User: What surface does this nanobody cover on its target, a core-binding (CB) domain-containing protein from Bacillus?

Target: MIDLEYILGKAKLDLKNDITFKDMAAEWLDVYSNTDRKKISTVRVRKHEIGHLNTFFGYRKLKDITKKKMYQDAITSLKVDKKLSENTISGIHGTARMIFKRALEQDLIFVDPSVGLLICQKIRKQSKKSKMKK

Starting nanobody: EVQLVESGGGLVQPGGSLRLSCVGSGRIFRTNVMGWYRQAPGQEPEFLARITPGDSIKYADSVKGRFTISRDLAKSTVYLQMDYLKPEDTAVYYCNAVSLSRGGDAWGQGTQVTVSS

Co-folded model of the target and the binder:
Amino acid sequence: MIDLEYILGKAKLDLKNDITFKDMAAEWLDVYSNTDRKKISTVRVRKHEIGHLNTFFGYRKLKDITKKKMYQDAITSLKVDKKLSENTISGIHGTARMIFKRALEQDLIFVDPSVGLLICQKIRKQSKKSKMKK
Amino acid sequence: EVQLVESGGGLVQPGGSLRLSCVGSGRIFRTNVMGWYRQAPGQEPEFLARITPGDSIKYADSVKGRFTISRDLAKSTVYLQMDYLKPEDTAVYYCNAVSLSRGGDAWGQGTQVTVSS
Repeated sequence: MIDLEYILGKAKLDLKNDITFKDMAAEWLDVYSNTDRKKISTVRVRKHEIGHLNTFFGYRKLKDITKKKMYQDAITSLKVDKKLSENTISGIHGTARMIFKRALEQDLIFVDPSVGLLICQKIRKQSKKSKMKK
Repeated sequence: EVQLVESGGGLVQPGGSLRLSCVGSGRIFRTNVMGWYRQAPGQEPEFLARITPGDSIKYADSVKGRFTISRDLAKSTVYLQMDYLKPEDTAVYYCNAVSLSRGGDAWGQGTQVTVSS
């Protein structure tokens, strides 16, 4: 007789150690796309954004993407190396935040590496505006 | 409730091949880790193989090179191709689905594989 609770516990432990960002993104996208009122065009945008993230993290184990510097370096590379617009990068970052939030909620990670990242041009513009008013 | 149904077991001679199938419902194969396990009488269950939503595959060392896991998302089926079977492969084989989220975990009832002369 199989002890199903033991096997399930062992299988989930192995998954937490082996799951990649690509795995988490695929699960997230499928759940997202089957949530009410998602338009196919919106799902396609999220999929393209995941494509960018996968070039940096796709084959990395999810547990190994815990340092904020690693995430920040990837976002910087989108701007400096890939020369993507601020709006495009903001969309990519938003999708990454949703994926990491889901991973955190499911206890697959303990630190969300995307939390607290501010896109520098937005911060600079707000800072200038605030100083001018004073 | 999601159910998994294994098939393809049977009696085979040493050196032979079998292909196990595991049929499930809906989108379970897109969002879950699908795996194969076996249990021989008096033994603890043994992990064999798993495939993830992102198509990452892992095998136990005991079956590497002889067993192949695959899936057909259109048919909601995961397969275990077993080649060069040995008497020690005799067991009940189970498929399972492990959710990345809470709930949605499922097991099949098992299919017997017997490797004997």

Advisor: It covers a mostly helical face. Nonpolar target residues I2, L4, I7 and L8 meet the binder's framework, L15 and I19 lie under its CDR loops, and charged K12, D18, D23, E27 and D30 border them. Numbering is sequential along each chain, not by an antibody scheme. All structures and binding effects here are computed, and none is measured. Each variant is compared with the reference, the best design so far.

User: What happens with R27L, T52P and G54N together?

Advisor: The set is predicted to be tolerated. In CDR1, binder position 27 loses its salt bridge to target D30. In CDR2, positions 52 and 54 lose their hydrogen bonds to target D23, and N54 only grazes K22, D23 and A26. Framework Y37 gains contacts with target K10, A11 and D14, which may compensate. The starting design remains the reference.

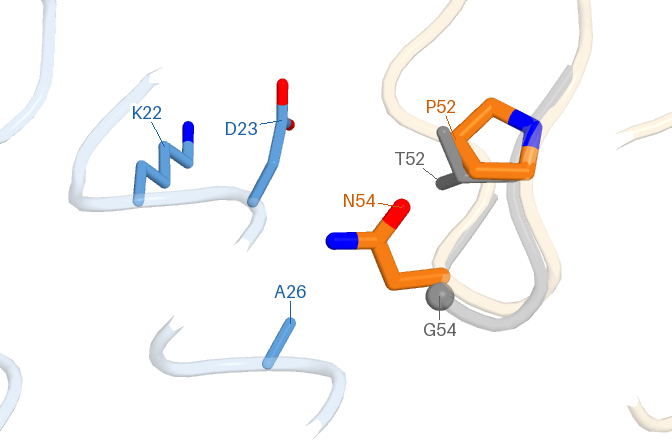
G54N and T52P near target K22, D23 and A26, with the old binder laid onto the new pose, old side chains gray, new ones orange and target residues blue. These views use one predicted model apiece and draw its polar contacts as dashes; the description keeps to bonds found in a majority of the models.

User: And L100P in CDR3?

Advisor: Predicted binding is much weaker. The leucine rests against target L15, I19 and E27, and the proline variant cannot be placed reliably. Proline is shorter and constrains the backbone, which this design may not accommodate.

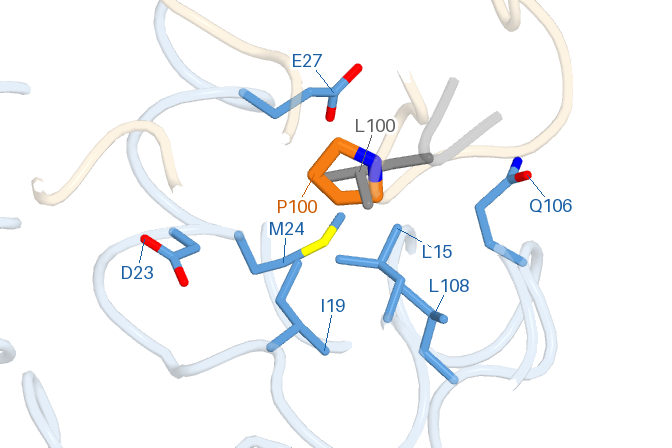
L100P among target L15, I19, E27 and their neighbours.

User: How does D105S fare?

Advisor: It is inferior by the score. This CDR3 aspartate touches target L8 and forms a salt bridge with K12. Neutral serine cannot keep that charge pairing, a likely reason for the loss, though the variant's pose is uncertain.

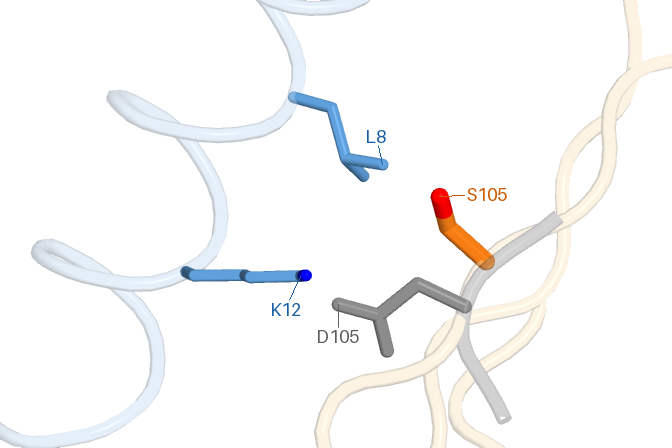
D105S beside target L8 and K12.

User: What about S56N?

Advisor: The score is essentially unchanged. The CDR2 serine only brushes target D23, while asparagine hydrogen-bonds to the backbone of D18. Binder R27 and R30 lose packing against target N34 and D30, perhaps offsetting the gain, and the reference stays.

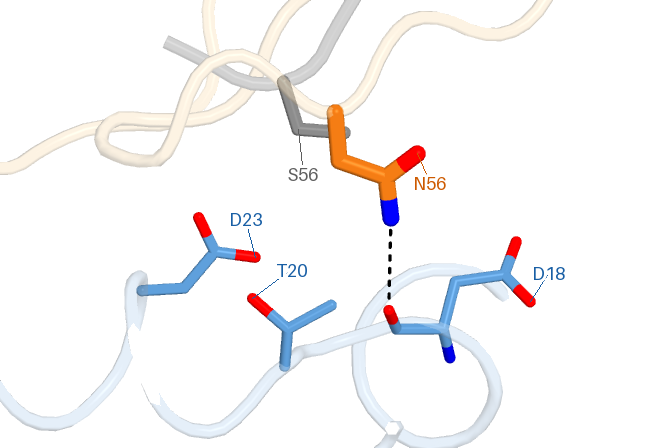
S56N near target D18, T20 and D23.

User: What does S101Y do?

Advisor: This substitution is predicted to be damaging. The serine in CDR3 lies against target Q106, whereas tyrosine yields no dependable pose. Its large ring may be hard to fit there.

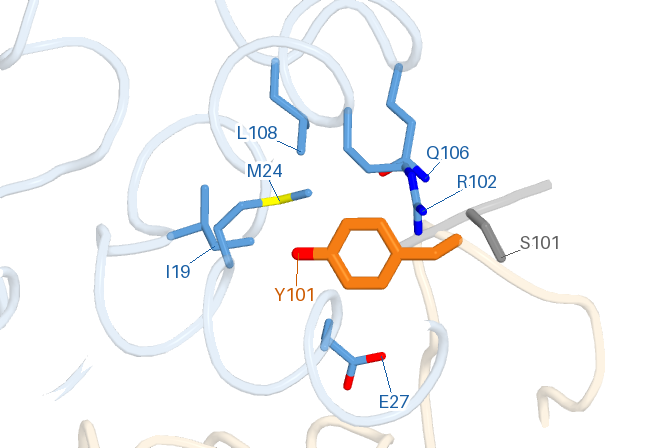
S101Y with target E27, R102, Q106 and nearby residues.

User: Suppose R30E, S56D and D105N come together?

Advisor: The variant is far inferior by the score. In the reference, binder R30 touches target D30, S56 is near target D23, and D105 pairs with target K12. The new pose is unreliable, but placing acids near acids while removing a salt bridge is plausibly unfavorable. No one substitution can be singled out.

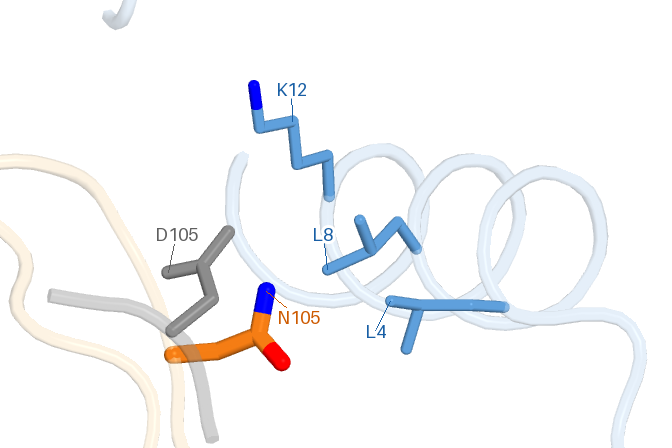
D105N beside target L4, L8 and K12.

User: How about N96H?

Advisor: It is predicted to be severely damaging. The asparagine, at the base of CDR3, scarcely reaches target L8, and histidine leaves the complex poorly defined. So slight a contact explains little, though a rigid, polar ring may suit this nonpolar area badly.

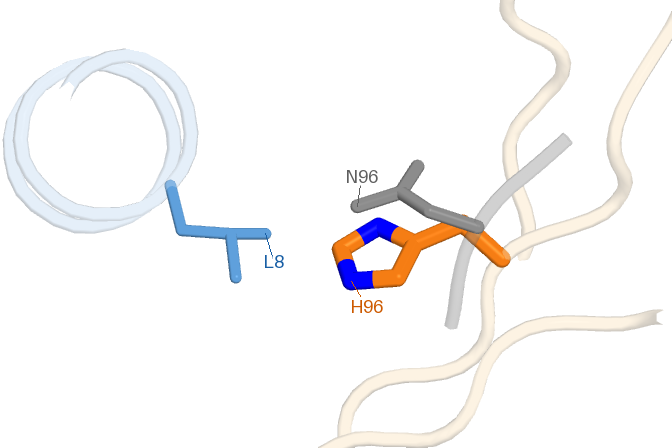
N96H near target L8.

User: What comes of G54R?

Advisor: Predicted binding is about the same. The glycine's backbone hydrogen bond to target D23 gives way to arginine packing against A26. Binder R27 and R30 lose their contacts with target D30, while Y37 gains K10, A11 and D14. This looks like an even trade, and the reference is unchanged.

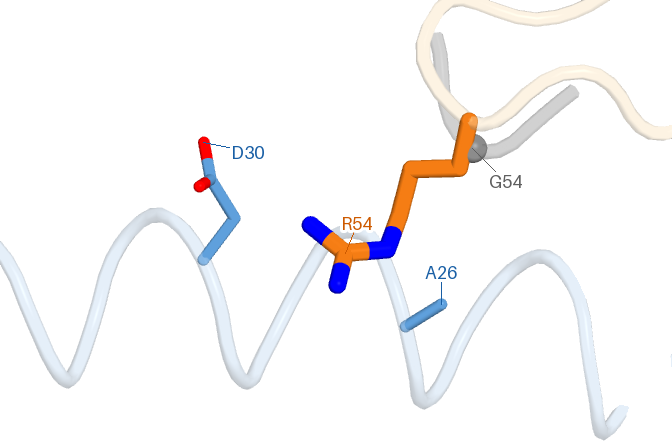
G54R near target A26 and D30, with the old binder laid onto the new pose.

User: And S101H?

Advisor: Histidine is predicted to be tolerated. It keeps the serine's contact with target Q106 and adds a hydrogen bond to E27, without enough benefit to be carried forward. Some rings evidently can fit here, so tyrosine's trouble may be its greater length.

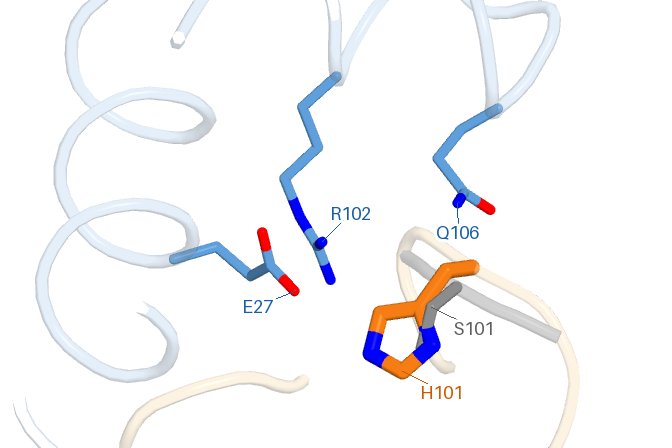
S101H with target E27, R102 and Q106.

User: What is the effect of S56T?

Advisor: The variant is level with the reference and does not replace it. Threonine retains a hydroxyl and lightly touches target T20 as well as D23, much as serine skims D23.

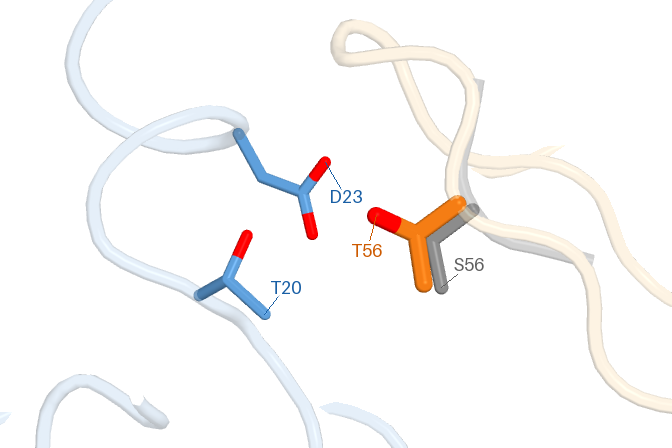
S56T near target T20 and D23.

User: And S56A?

Advisor: Here predicted binding is weaker. Serine's contact with target D23 is marginal, yet alanine gives no trustworthy pose. Since asparagine and threonine are tolerated, a neutral polar group may matter at this position.

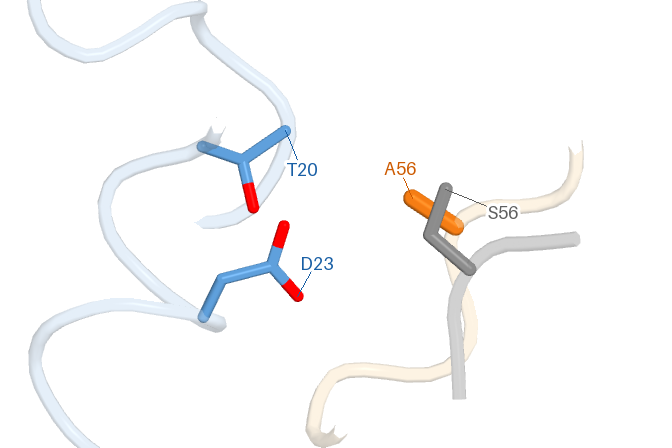
S56A near target T20 and D23.

User: What about T52F, K58N and L100P together?

Advisor: The combination is predicted to be advantageous and becomes the reference. Binder F52 exchanges threonine's hydrogen bond to target D23 for broad packing over L15, D18, I19 and D23. N58 touches target D18 without lysine's salt bridge, and P100 keeps leucine's partners, L15, I19 and E27. Binder R50 also gains a salt bridge to target D14, P53 reaches E27, and S56 hydrogen-bonds to T20.

Because L100P alone is very damaging in the predictions, its effect depends on its companions. Phenylalanine may cover nonpolar surface that proline leaves open, but neither T52F nor K58N is tested alone.

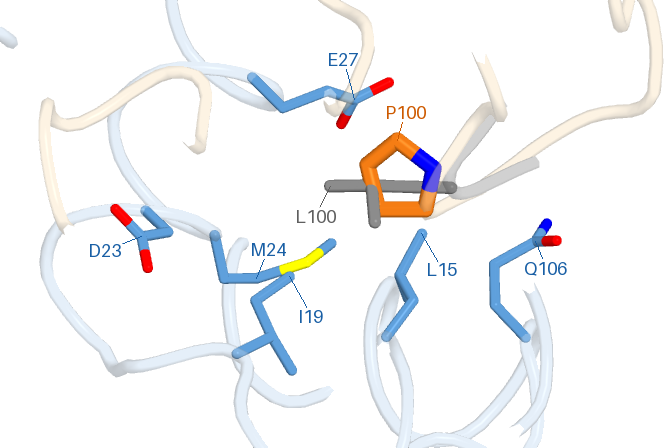
L100P with target L15, I19, D23, E27 and their neighbours.

User: How does S99T do on that background?

Advisor: Predicted binding is far weaker. The CDR3 serine just reaches target K12 and L15, and with threonine there is a backbone hydrogen bond to K12. Binder P100 gains target L108, but S56 loses T20 and W107 loses I7. These shifts hardly explain so large a drop, though the extra methyl may disturb the loop.

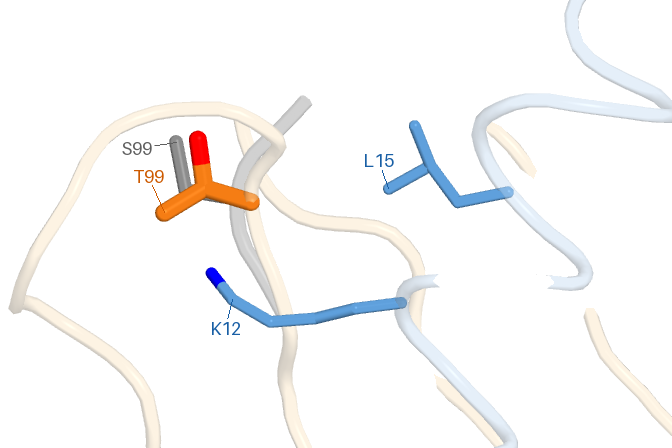
S99T beside target K12 and L15.

User: What about V33T, P53F and S101A?

Advisor: Together they are predicted to be tolerated, so the reference stands. Binder T33 keeps valine's contact with target L15, and F53 extends proline's contact with E27 to A26 and D30. A101 replaces serine's hydrogen bonds to target E27 and R102 with packing on M24, E27 and W28 and a backbone bond to R102. Binder Y37 and E44 gain hydrogen bonds while R27 and R50 each lose a salt bridge, so the changes may cancel.

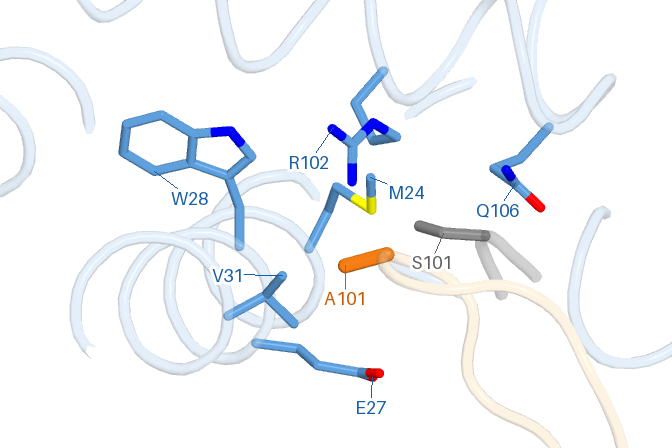
S101A with target M24, E27, W28, R102 and nearby residues.

User: And S99N?

Advisor: By the score, it is much inferior. Asparagine keeps only a faint contact with target L15, losing serine's brush with K12, and binder V98 comes away from target A11. As with threonine, a side chain larger than serine may unsettle CDR3.

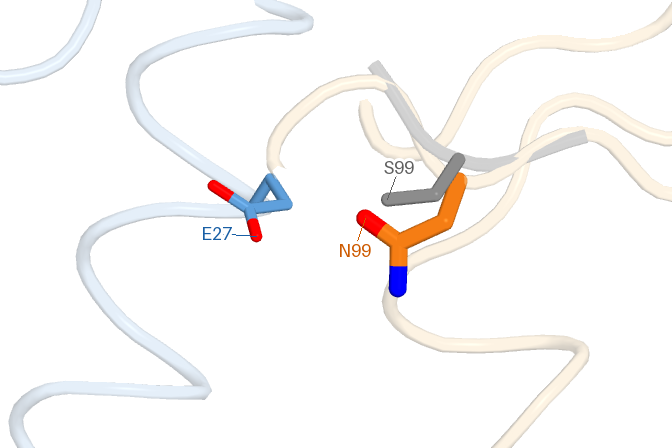
S99N shown with target E27.

User: What does the binder substitution R102K do?

Advisor: Predicted binding is stronger, and this variant becomes the reference. The CDR3 arginine merely grazes target K12 and Q106. Lysine lies against Q106, hydrogen-bonds to it through the backbone and forms a salt bridge with target D107. The charge is the same, so the gain probably comes from how the slimmer side chain fits.

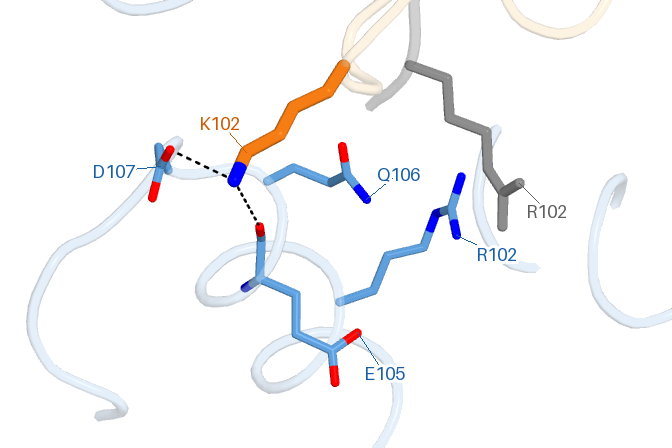
Binder R102K beside target R102, E105, Q106 and D107.

User: How does N96I fare?

Advisor: It is superior by the score and is carried forward. In the current reference, asparagine hardly touches target A11, whereas isoleucine packs against I7. Binder W107 loses its own I7 contact, and binder R30 gains a salt bridge to target D30. An aliphatic side chain seems to suit this nonpolar patch better than asparagine or histidine, although histidine is tried only on the starting design.

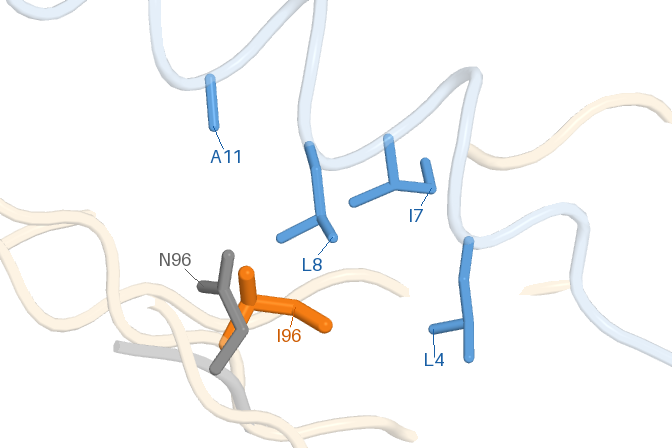
N96I among target L4, I7, L8 and A11.

User: Which design is best overall, and what does this target want from a binder?

Advisor: The best carries T52F, K58N, N96I, L100P and R102K. It is far superior to the start by the score, and its interface is modelled with confidence.

Final nanobody: EVQLVESGGGLVQPGGSLRLSCVGSGRIFRTNVMGWYRQAPGQEPEFLARIFPGDSINYADSVKGRFTISRDLAKSTVYLQMDYLKPEDTAVYYCIAVSPSKGGDAWGQGTQVTVSS

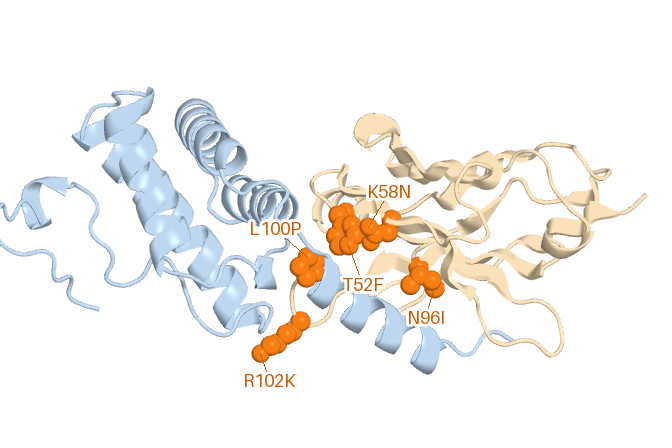
The whole final complex, with the target pale blue, the binder pale orange and the side chains that differ from the start as orange spheres.

The predictions favor covering two nonpolar areas. Binder Y37, P45, Y94, I96 and W107 cover the one around target I2, L4, I7 and L8, with an aliphatic residue preferred at 96. Binder V33, F52, V98 and P100 cover the one around target L15 and I19, though proline at 100 is favored only in company with F52 and N58.

Around these, the predictions favor complementary charges: binder D105 against target K12, K102 against target D107, R50 against target D14 and D18, and R30 against target D30. Binder position 56 suits a neutral polar side chain near target D23, and position 99 is best left as serine. Position 54 is more forgiving, and the salt bridge from binder R27 appears dispensable.

The things to avoid, as modelled, are larger side chains at binder position 99, histidine at 96, tyrosine at 101, alanine at 56, proline at 100 on its own, loss of the charge at 105 and, less certainly, new acids facing the target's aspartates.